The target was endoribonuclease YbeY from Alphaproteobacteria, an enzyme involved in ribosomal RNA maturation. Its site combined exposed strands bearing acidic side chains, a neighbouring aromatic patch and a proline-rich loop. All structures and binding effects described here were computed, and none was measured.

Target sequence: MDDDQVCSITGGDARVVIDLALADPAWLEDIPDAASTVERACLAALDKACRGPGLAVSLVLSDDDRVRRLNREWRTIDNATNVLSFPAIECRAGELPVPQPGLPADTAIELGDVVLARETVLREARDGAIPDEHHLSHLVVHGCLHLLGYDHEDEVGAETMEALERRVLDGLGIPDPYA

The starting design was a three-helix minibinder of 69 residues: MTEQERKMRAFIQLKAVLKHAEREGNDEGLEASFAEVFAALGITDEEAIEELILLSYEEYEEWLENRMQ

This is the structural model for those sequences.
């Protein structure tokens, strides 16, 4: 099946808007394809996890210092230092998101921000002997699923989220990160 | 939802309003849009509202500098 057919059958009205910011230009020196890598991972995650509505996500290729500041200021849900997720709306896993107030009804639903810490992401990939792009893709998928209300606070939730992550990554040709 | 969670949610939603206005090239109705966000999240403290708007503009300006087309 070609890309045109897949796009044509996504329900007609669904689309994903990715708002990408390069807060740390060193990302492109370390991973020349970082921009396309994070965009593909985000699209794949949203396609698997939430079909139907138009969605928007902000992705920020950032650094450890900025992530530490944001984490300290907001005490984010994930509490991780490699990727932070800031949900704009309250989503429950597997349910359709409800649009935030203050935007027109035909606007793609803003899910929130996913912010990546360059130095930590690269170190983790190197320490784990994982291609940089594979680790980056996994963290983006992970962050996007958090925006959609998935978490791993209990055993059932963790199993559900990890199973979905594996499915998304498999579609990207990325080996199971939990093997 | 805690007060800190409501503030974080408002902060992100205000940024979404600002980014939407930027993408549309139209900033009419920003004040009304901000008011809708605060009302929905039950945020009424004027000092908190002012601080959240300022933080959201600061992050929005940083986004403008760093966005990729």
């Amino acid at each position: 099946m070609d890309d045109d057919q897949v796009c044509s059958i996504t329900g007609g009205d669904a689309r994903v808007v990715i708002d990408l910011a390069l807060a740390d230009p060193a990302w492109l020196e370390d991973i020349p394809d970082a921009a396309s890598t994070v965009e593909r991972a985000c699209l794949a995650a949203l396609d698997k996890a939430c079909r139907g509505p138009g969605l928007a996500v902000s992705l920020v290729l950032s650094d450890d210092d900025r992530v530490r500041r944001l984490n300290r200021e907001w005490r984010t849900i994930d509490n991780a230092t490699n990727v932070l997720s800031f949900p704009a709306i309250e989503c429950r896993a597997g349910e359709l998101p409800v649009p935030q107030p203050g935007l027109p009804a035909d606007t793609a639903i803003e899910l929130g921000d996913v912010v990546l810490a360059r130095e930590t992401v690269l170190r983790e990939a190197r320490d784990g002997a994982i291609p940089d792009e594979h680790h980056l893709s996994h963290l983006v998928v992970h962050g996007c699923l958090h925006l959609l209300g998935y978490d791993h606070e209990d055993e059932v939730g963790a199993e559900t989220m990890e199973a979905l992550e594996r499915r998304v990554l498999d579609g990207l040709g990325i080996p199971d990160p939990y093997a | 939802m805690t007060e800190q969670e409501r503030k974080m949610r408002a902060f992100i939603q205000l940024k979404a309003v600002l980014k939407h206005a930027e993408r549309e090239g139209n900033d009419e109705g920003l004040e009304a849009s901000f008011a809708e966000v605060f009302a929905a999240l039950g945020i009424t403290d004027e000092e908190a509202i002012e601080e959240l708007i300022l933080l959201s503009y600061e992050e929005y300006e940083e986004w403008l500098e760093n966005r990729m087309q």

The binder's first helix lay across the site, from the target's aromatic W74 and F86 to its acidic D19, E110 and D113. The second helix met the target loop at P101 and G102, while the third helix and the tail followed the target strand around L20 and L22. Each variant was made from the best design so far, the baseline, and compared with it.

The first edit was I to T at position 12, where the isoleucine of helix 1 rested against target F86 and A88. Predicted affinity was essentially unchanged, and the edit was not kept. Threonine reached both residues, so a smaller branched side chain apparently sufficed.

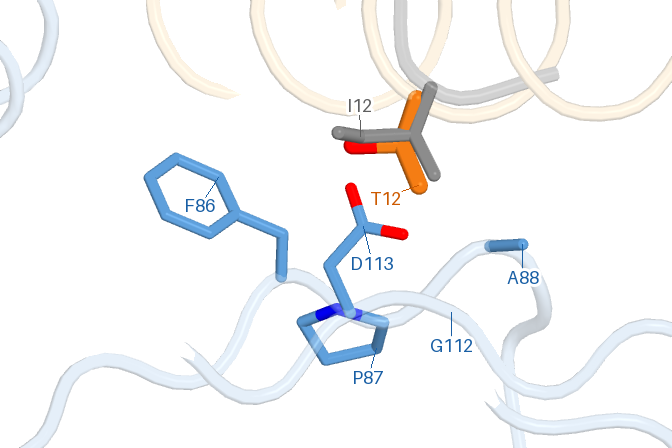
I to T at position 12 beside target F86 and A88, with the old side chain gray, the new one orange and target residues blue. These views use one predicted model apiece and draw its polar contacts as dashes; the text counts only contacts that most of the models share.

Next came N to S at position 66, at the end of helix 3. The asparagine touched target L22 and A23, and its backbone was hydrogen-bonded to that of L22. The variant ranked about level with the baseline, which stood. Serine gave up the packing but retained the backbone bond, probably the more important part of this contact.

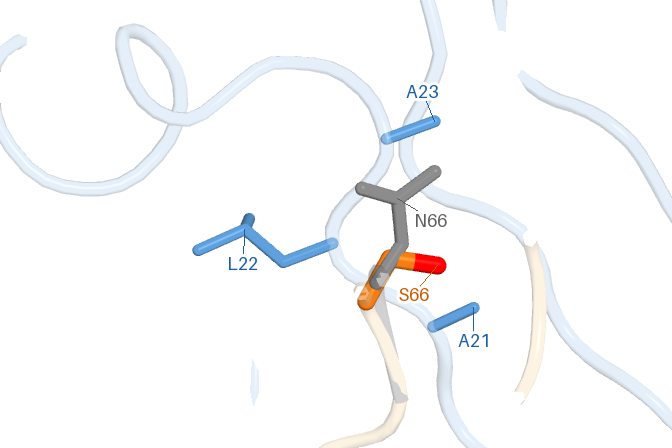
N to S at position 66, with target A21, L22 and A23.

W to E at position 63 replaced a helix 3 tryptophan that lay against target D19. The score hardly distinguished the two designs, and tryptophan stayed. The glutamate sat near the like charge of target D113, but binder K19 gained a salt bridge to that aspartate, perhaps offsetting the repulsion.

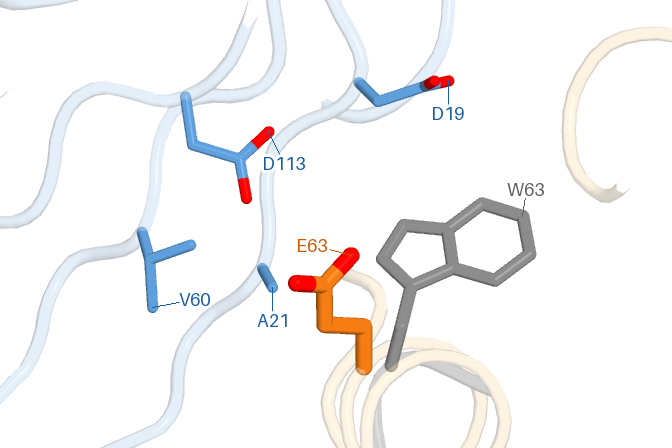
W to E at position 63, near target D19 and D113.

One variant combined Q to H at position 13, L to F at position 55 and E to Y at position 62. The glutamine had hydrogen-bonded to target A88 and Q100, the leucine had grazed target E73 and W74, and the glutamate had paired with target R66. The combination was predicted to impair binding and was dropped. Histidine still bonded to A88 and Q100, phenylalanine met W74, and tyrosine traded the salt bridge for packing against target A23 and R66. Binder R9 also moved its hydrogen bond from the backbone of target P87 to that of I89. These contacts did not single out a cause.

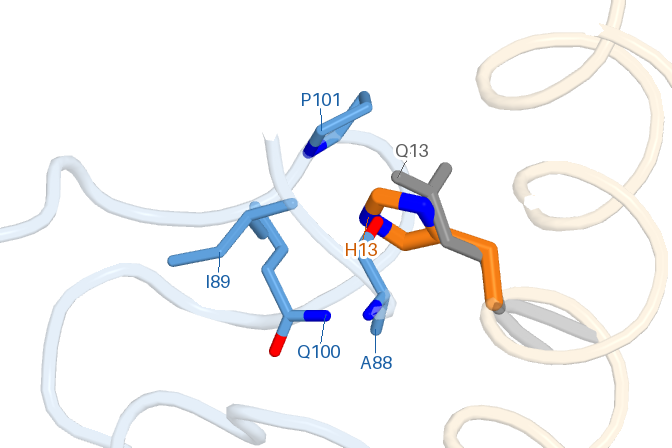
Q to H at position 13, among target A88, Q100 and P101.

Helix 1 then received Q to M at position 4, K to V at position 15 and K to Y at position 19. The original residues had, respectively, hydrogen-bonded to the backbone of target E73, formed a salt bridge with target D113 and hydrogen-bonded to target S58. This variant was far inferior by the score and could not be placed reliably on the target. Removing both lysines opposite an acidic surface was a plausible cause, though no edit was tested alone.

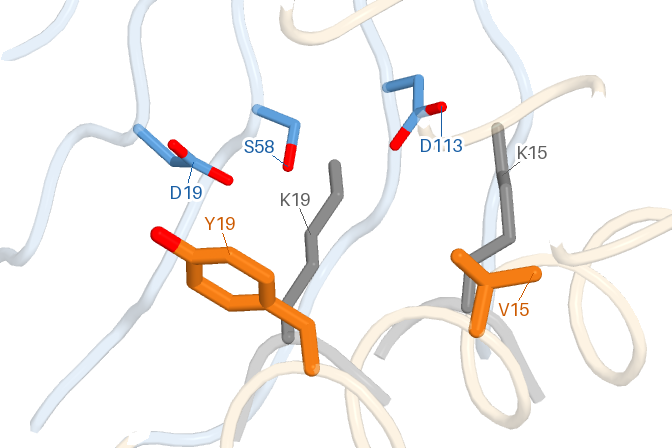
K to Y at position 19 and K to V at position 15, with the variant overlaid on the earlier pose near target D19, S58 and D113.

L to R at position 52 changed a helix 3 leucine that only brushed target W74. Predicted affinity fell sharply. Arginine found no consistent partner and the binder shifted, separating its W63 from target D19 and its N66 from target L22. The leucine may have helped position the helix, a role its slight target contact would not reveal.

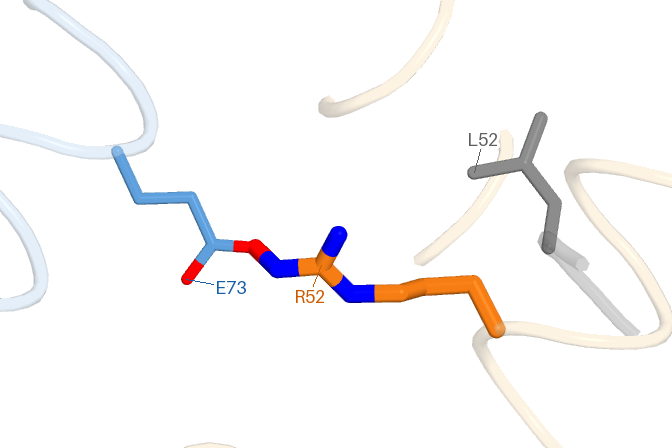
L to R at position 52 near target E73, with the old binder superposed on the new pose.

Q to S at position 13, V to L at position 37 and M to K at position 68 were tried together. The glutamine had engaged target A88 and Q100, and the valine target P101. The tail methionine had nestled against target L20, L22 and A35, with a backbone hydrogen bond to L20. The modelled interface deteriorated badly. Serine preserved hydrogen bonds but not the packing, leucine scarcely reached P101, and lysine made no lasting contact. Binder N66 also lost its backbone bond to target L22. A charge facing that hydrophobic patch may have released the tail, although the other edits could have contributed.

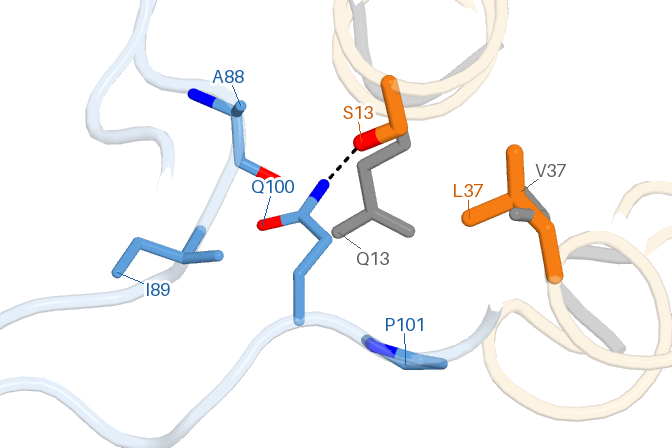
Q to S at position 13 and V to L at position 37, with target A88, Q100 and P101.

R to G at position 67 removed a tail side chain in only glancing contact with target L20 and A21. The variant ranked worse, leaving the starting design as the baseline. Glycine held no steady contact, and the adjacent binder N66 lost both its backbone bond and its packing with target L22. Glycine's flexibility probably made this segment harder to hold along the strand.

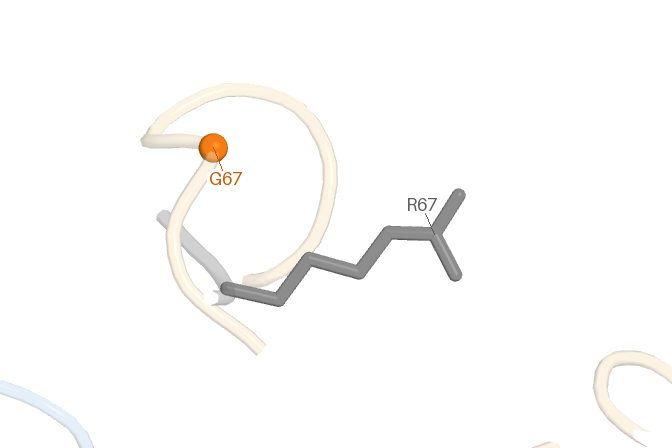
R to G at position 67, with the old binder superposed on the new pose.

K to R at position 19 exchanged the helix 1 lysine that hydrogen-bonded to target S58. Predicted affinity rose, and this variant became the baseline. Arginine lay against target D19 and formed salt bridges with target D19, E110 and D113. Since the charge was unchanged, the likely advantage was geometric: a broad guanidinium group can reach several carboxylates more readily than lysine's amine.

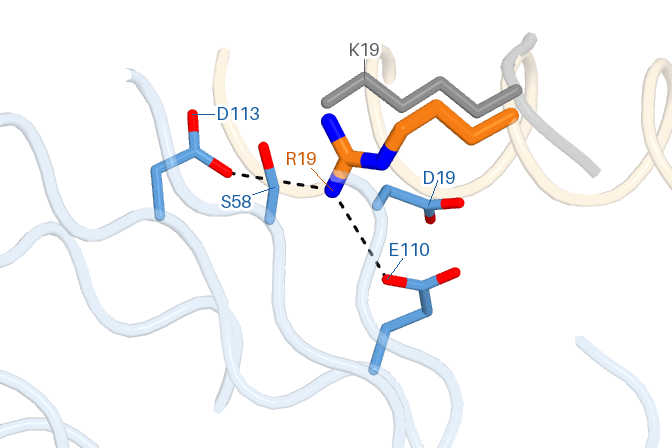
K to R at position 19, among target D19, S58, E110 and D113.

Onto that design went F to W at position 11, E to F at position 62 and N to H at position 66. The phenylalanine had touched target W74, the glutamate had paired with target R66, and the asparagine had met target L22 and A23. The modelled interface improved, and all three edits were carried forward. Tryptophan spanned target L70, W74 and F86, the new phenylalanine lay against target A23 and R66, and histidine preserved the asparagine's contacts. Binder E59 took over the salt bridge to target R66. Broader nonpolar contact probably helped, but the credit belonged to the set.

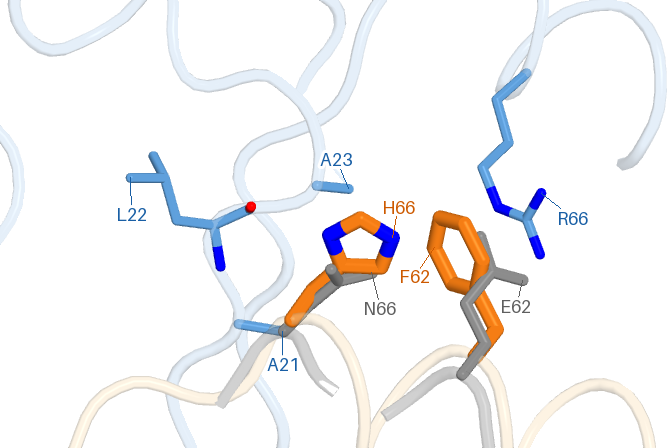
N to H at position 66 and E to F at position 62, beside target L22, A23 and R66.

Another variant carried M to Y at position 8, R to M at position 9 and V to Q at position 37. The methionine had contacted target W74 and F86. The arginine had bonded to the backbone of target P87 while lying along A88 and I89, and the valine now only skimmed target Q100 and P101. The result ranked far worse than the baseline. Tyrosine and glutamine gained hydrogen bonds to the backbones of P87 and P101, respectively, but the new methionine made little contact and binder Q13 let go of target Q100. The added bonds apparently could not repay these losses.

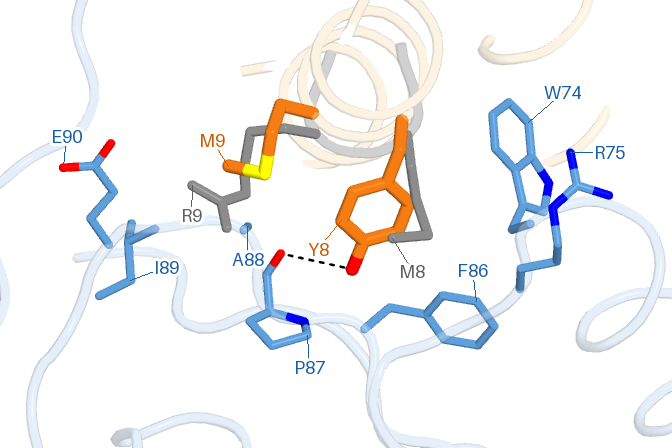
M to Y at position 8 and R to M at position 9, with target W74, F86, P87, A88 and I89.

L to V at position 55 shortened a helix 3 leucine that, in this baseline, leaned on target W74. Predicted binding stayed about the same, and leucine was retained. Valine hardly reached the ring, suggesting that this contact contributed little.

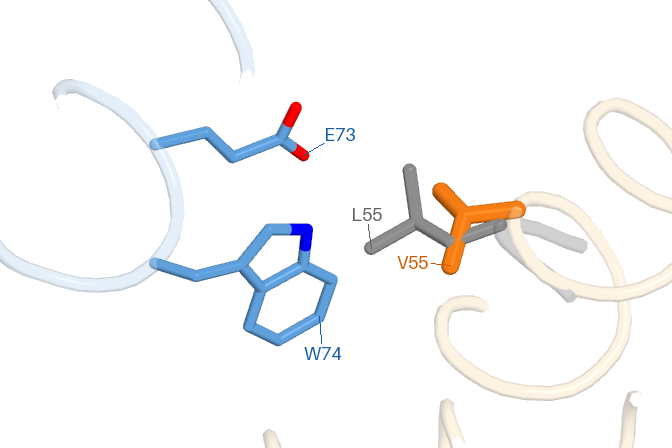
L to V at position 55, next to target E73 and W74.

R to K at position 19 was then combined with H to L at position 66 and M to K at position 68. The arginine had bridged the target's acidic cluster, while the histidine and methionine had made backbone bonds to target L22 and L20. These edits were predicted to impair binding severely. Binder K19 reached target D19, E110 and S58 but not D113, binder L66 touched only target A23, and binder K68 had no stable partner. As in the earlier variant with lysine at 68, both backbone bonds to the strand disappeared, which implicated that edit without isolating it.

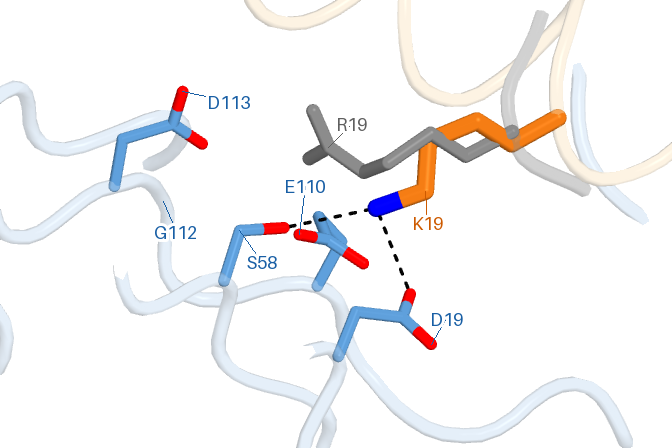
R to K at position 19, among target D19, S58, E110 and D113.

A to W at position 40 enlarged a helix 2 alanine that sat against target P101. The variant was inferior by the score and was set aside. Tryptophan reached only the same proline, while binder R9 lost its packing with target A88 and binder Q13 its backbone bond to target Q100. The bulk may have nudged the loop out of place.

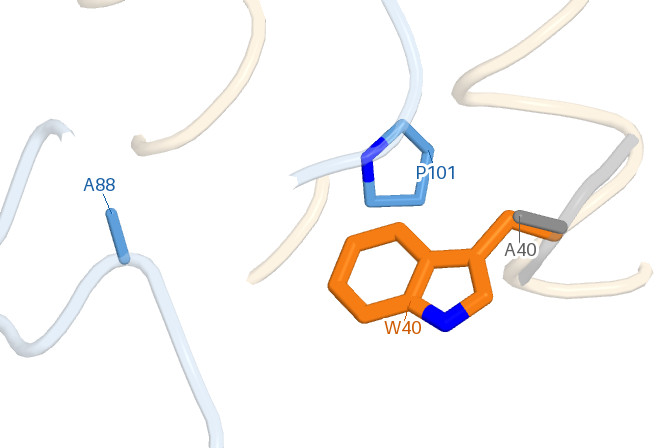
A to W at position 40, near target A88 and P101.

R to H at position 9 came with I to K at position 12 and S to G at position 33. The arginine had bonded to the backbone of target P87, the isoleucine had covered target F86 through A88, and the serine had bonded to the backbone of target G102. Predicted affinity fell. Both hydrogen bonds were lost, though histidine lay along target A88 through E90. Lysine formed a salt bridge with target D113 as binder R19 lost its own, so the added charge may merely have competed for an occupied partner.

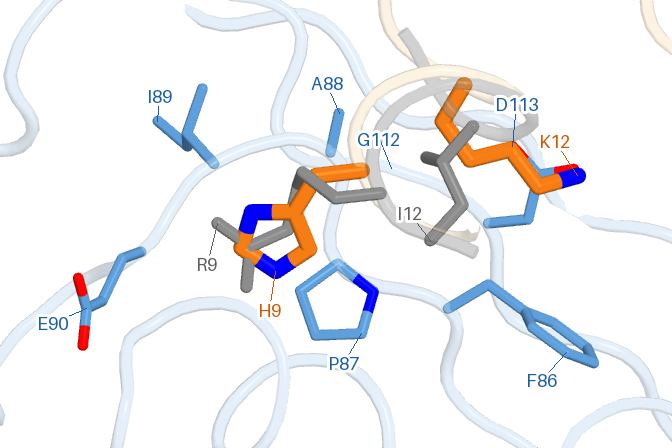
I to K at position 12 and R to H at position 9, with target F86, A88, E90 and D113.

The best design overall ranked better than the start and differed from it by W11, R19, F62 and H66: MTEQERKMRAWIQLKAVLRHAEREGNDEGLEASFAEVFAALGITDEEAIEELILLSYEEYEFWLEHRMQ

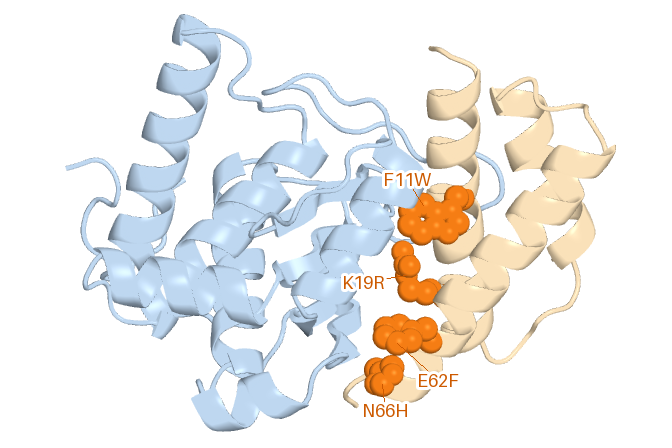
The whole final complex, with the target pale blue, the binder pale orange and side chains that differ from the start as orange spheres.

The predictions favored a first helix matched to both faces of the site. Binder M8, W11 and I12 supplied nonpolar surface against the target's W74 and F86 patch, with threonine tolerated at 12. Binder K15, R19 and R23 answered target D19, E110 and D113, and arginine at 19 was the only gain traced to a single edit. Binder R9, Q13, S33 and E36 added hydrogen bonds to the backbone of the target's loops. Toward the tail, the preferred design set aromatic F62 against target A23 and R66, paired the backbone at 66 and 68 with the target strand, and kept hydrophobic M68. The predictions argued against arginine at binder position 52, glycine at 67 and tryptophan at 40, and against combinations that removed R9, stripped the charges from 15 and 19, or put lysine at 68.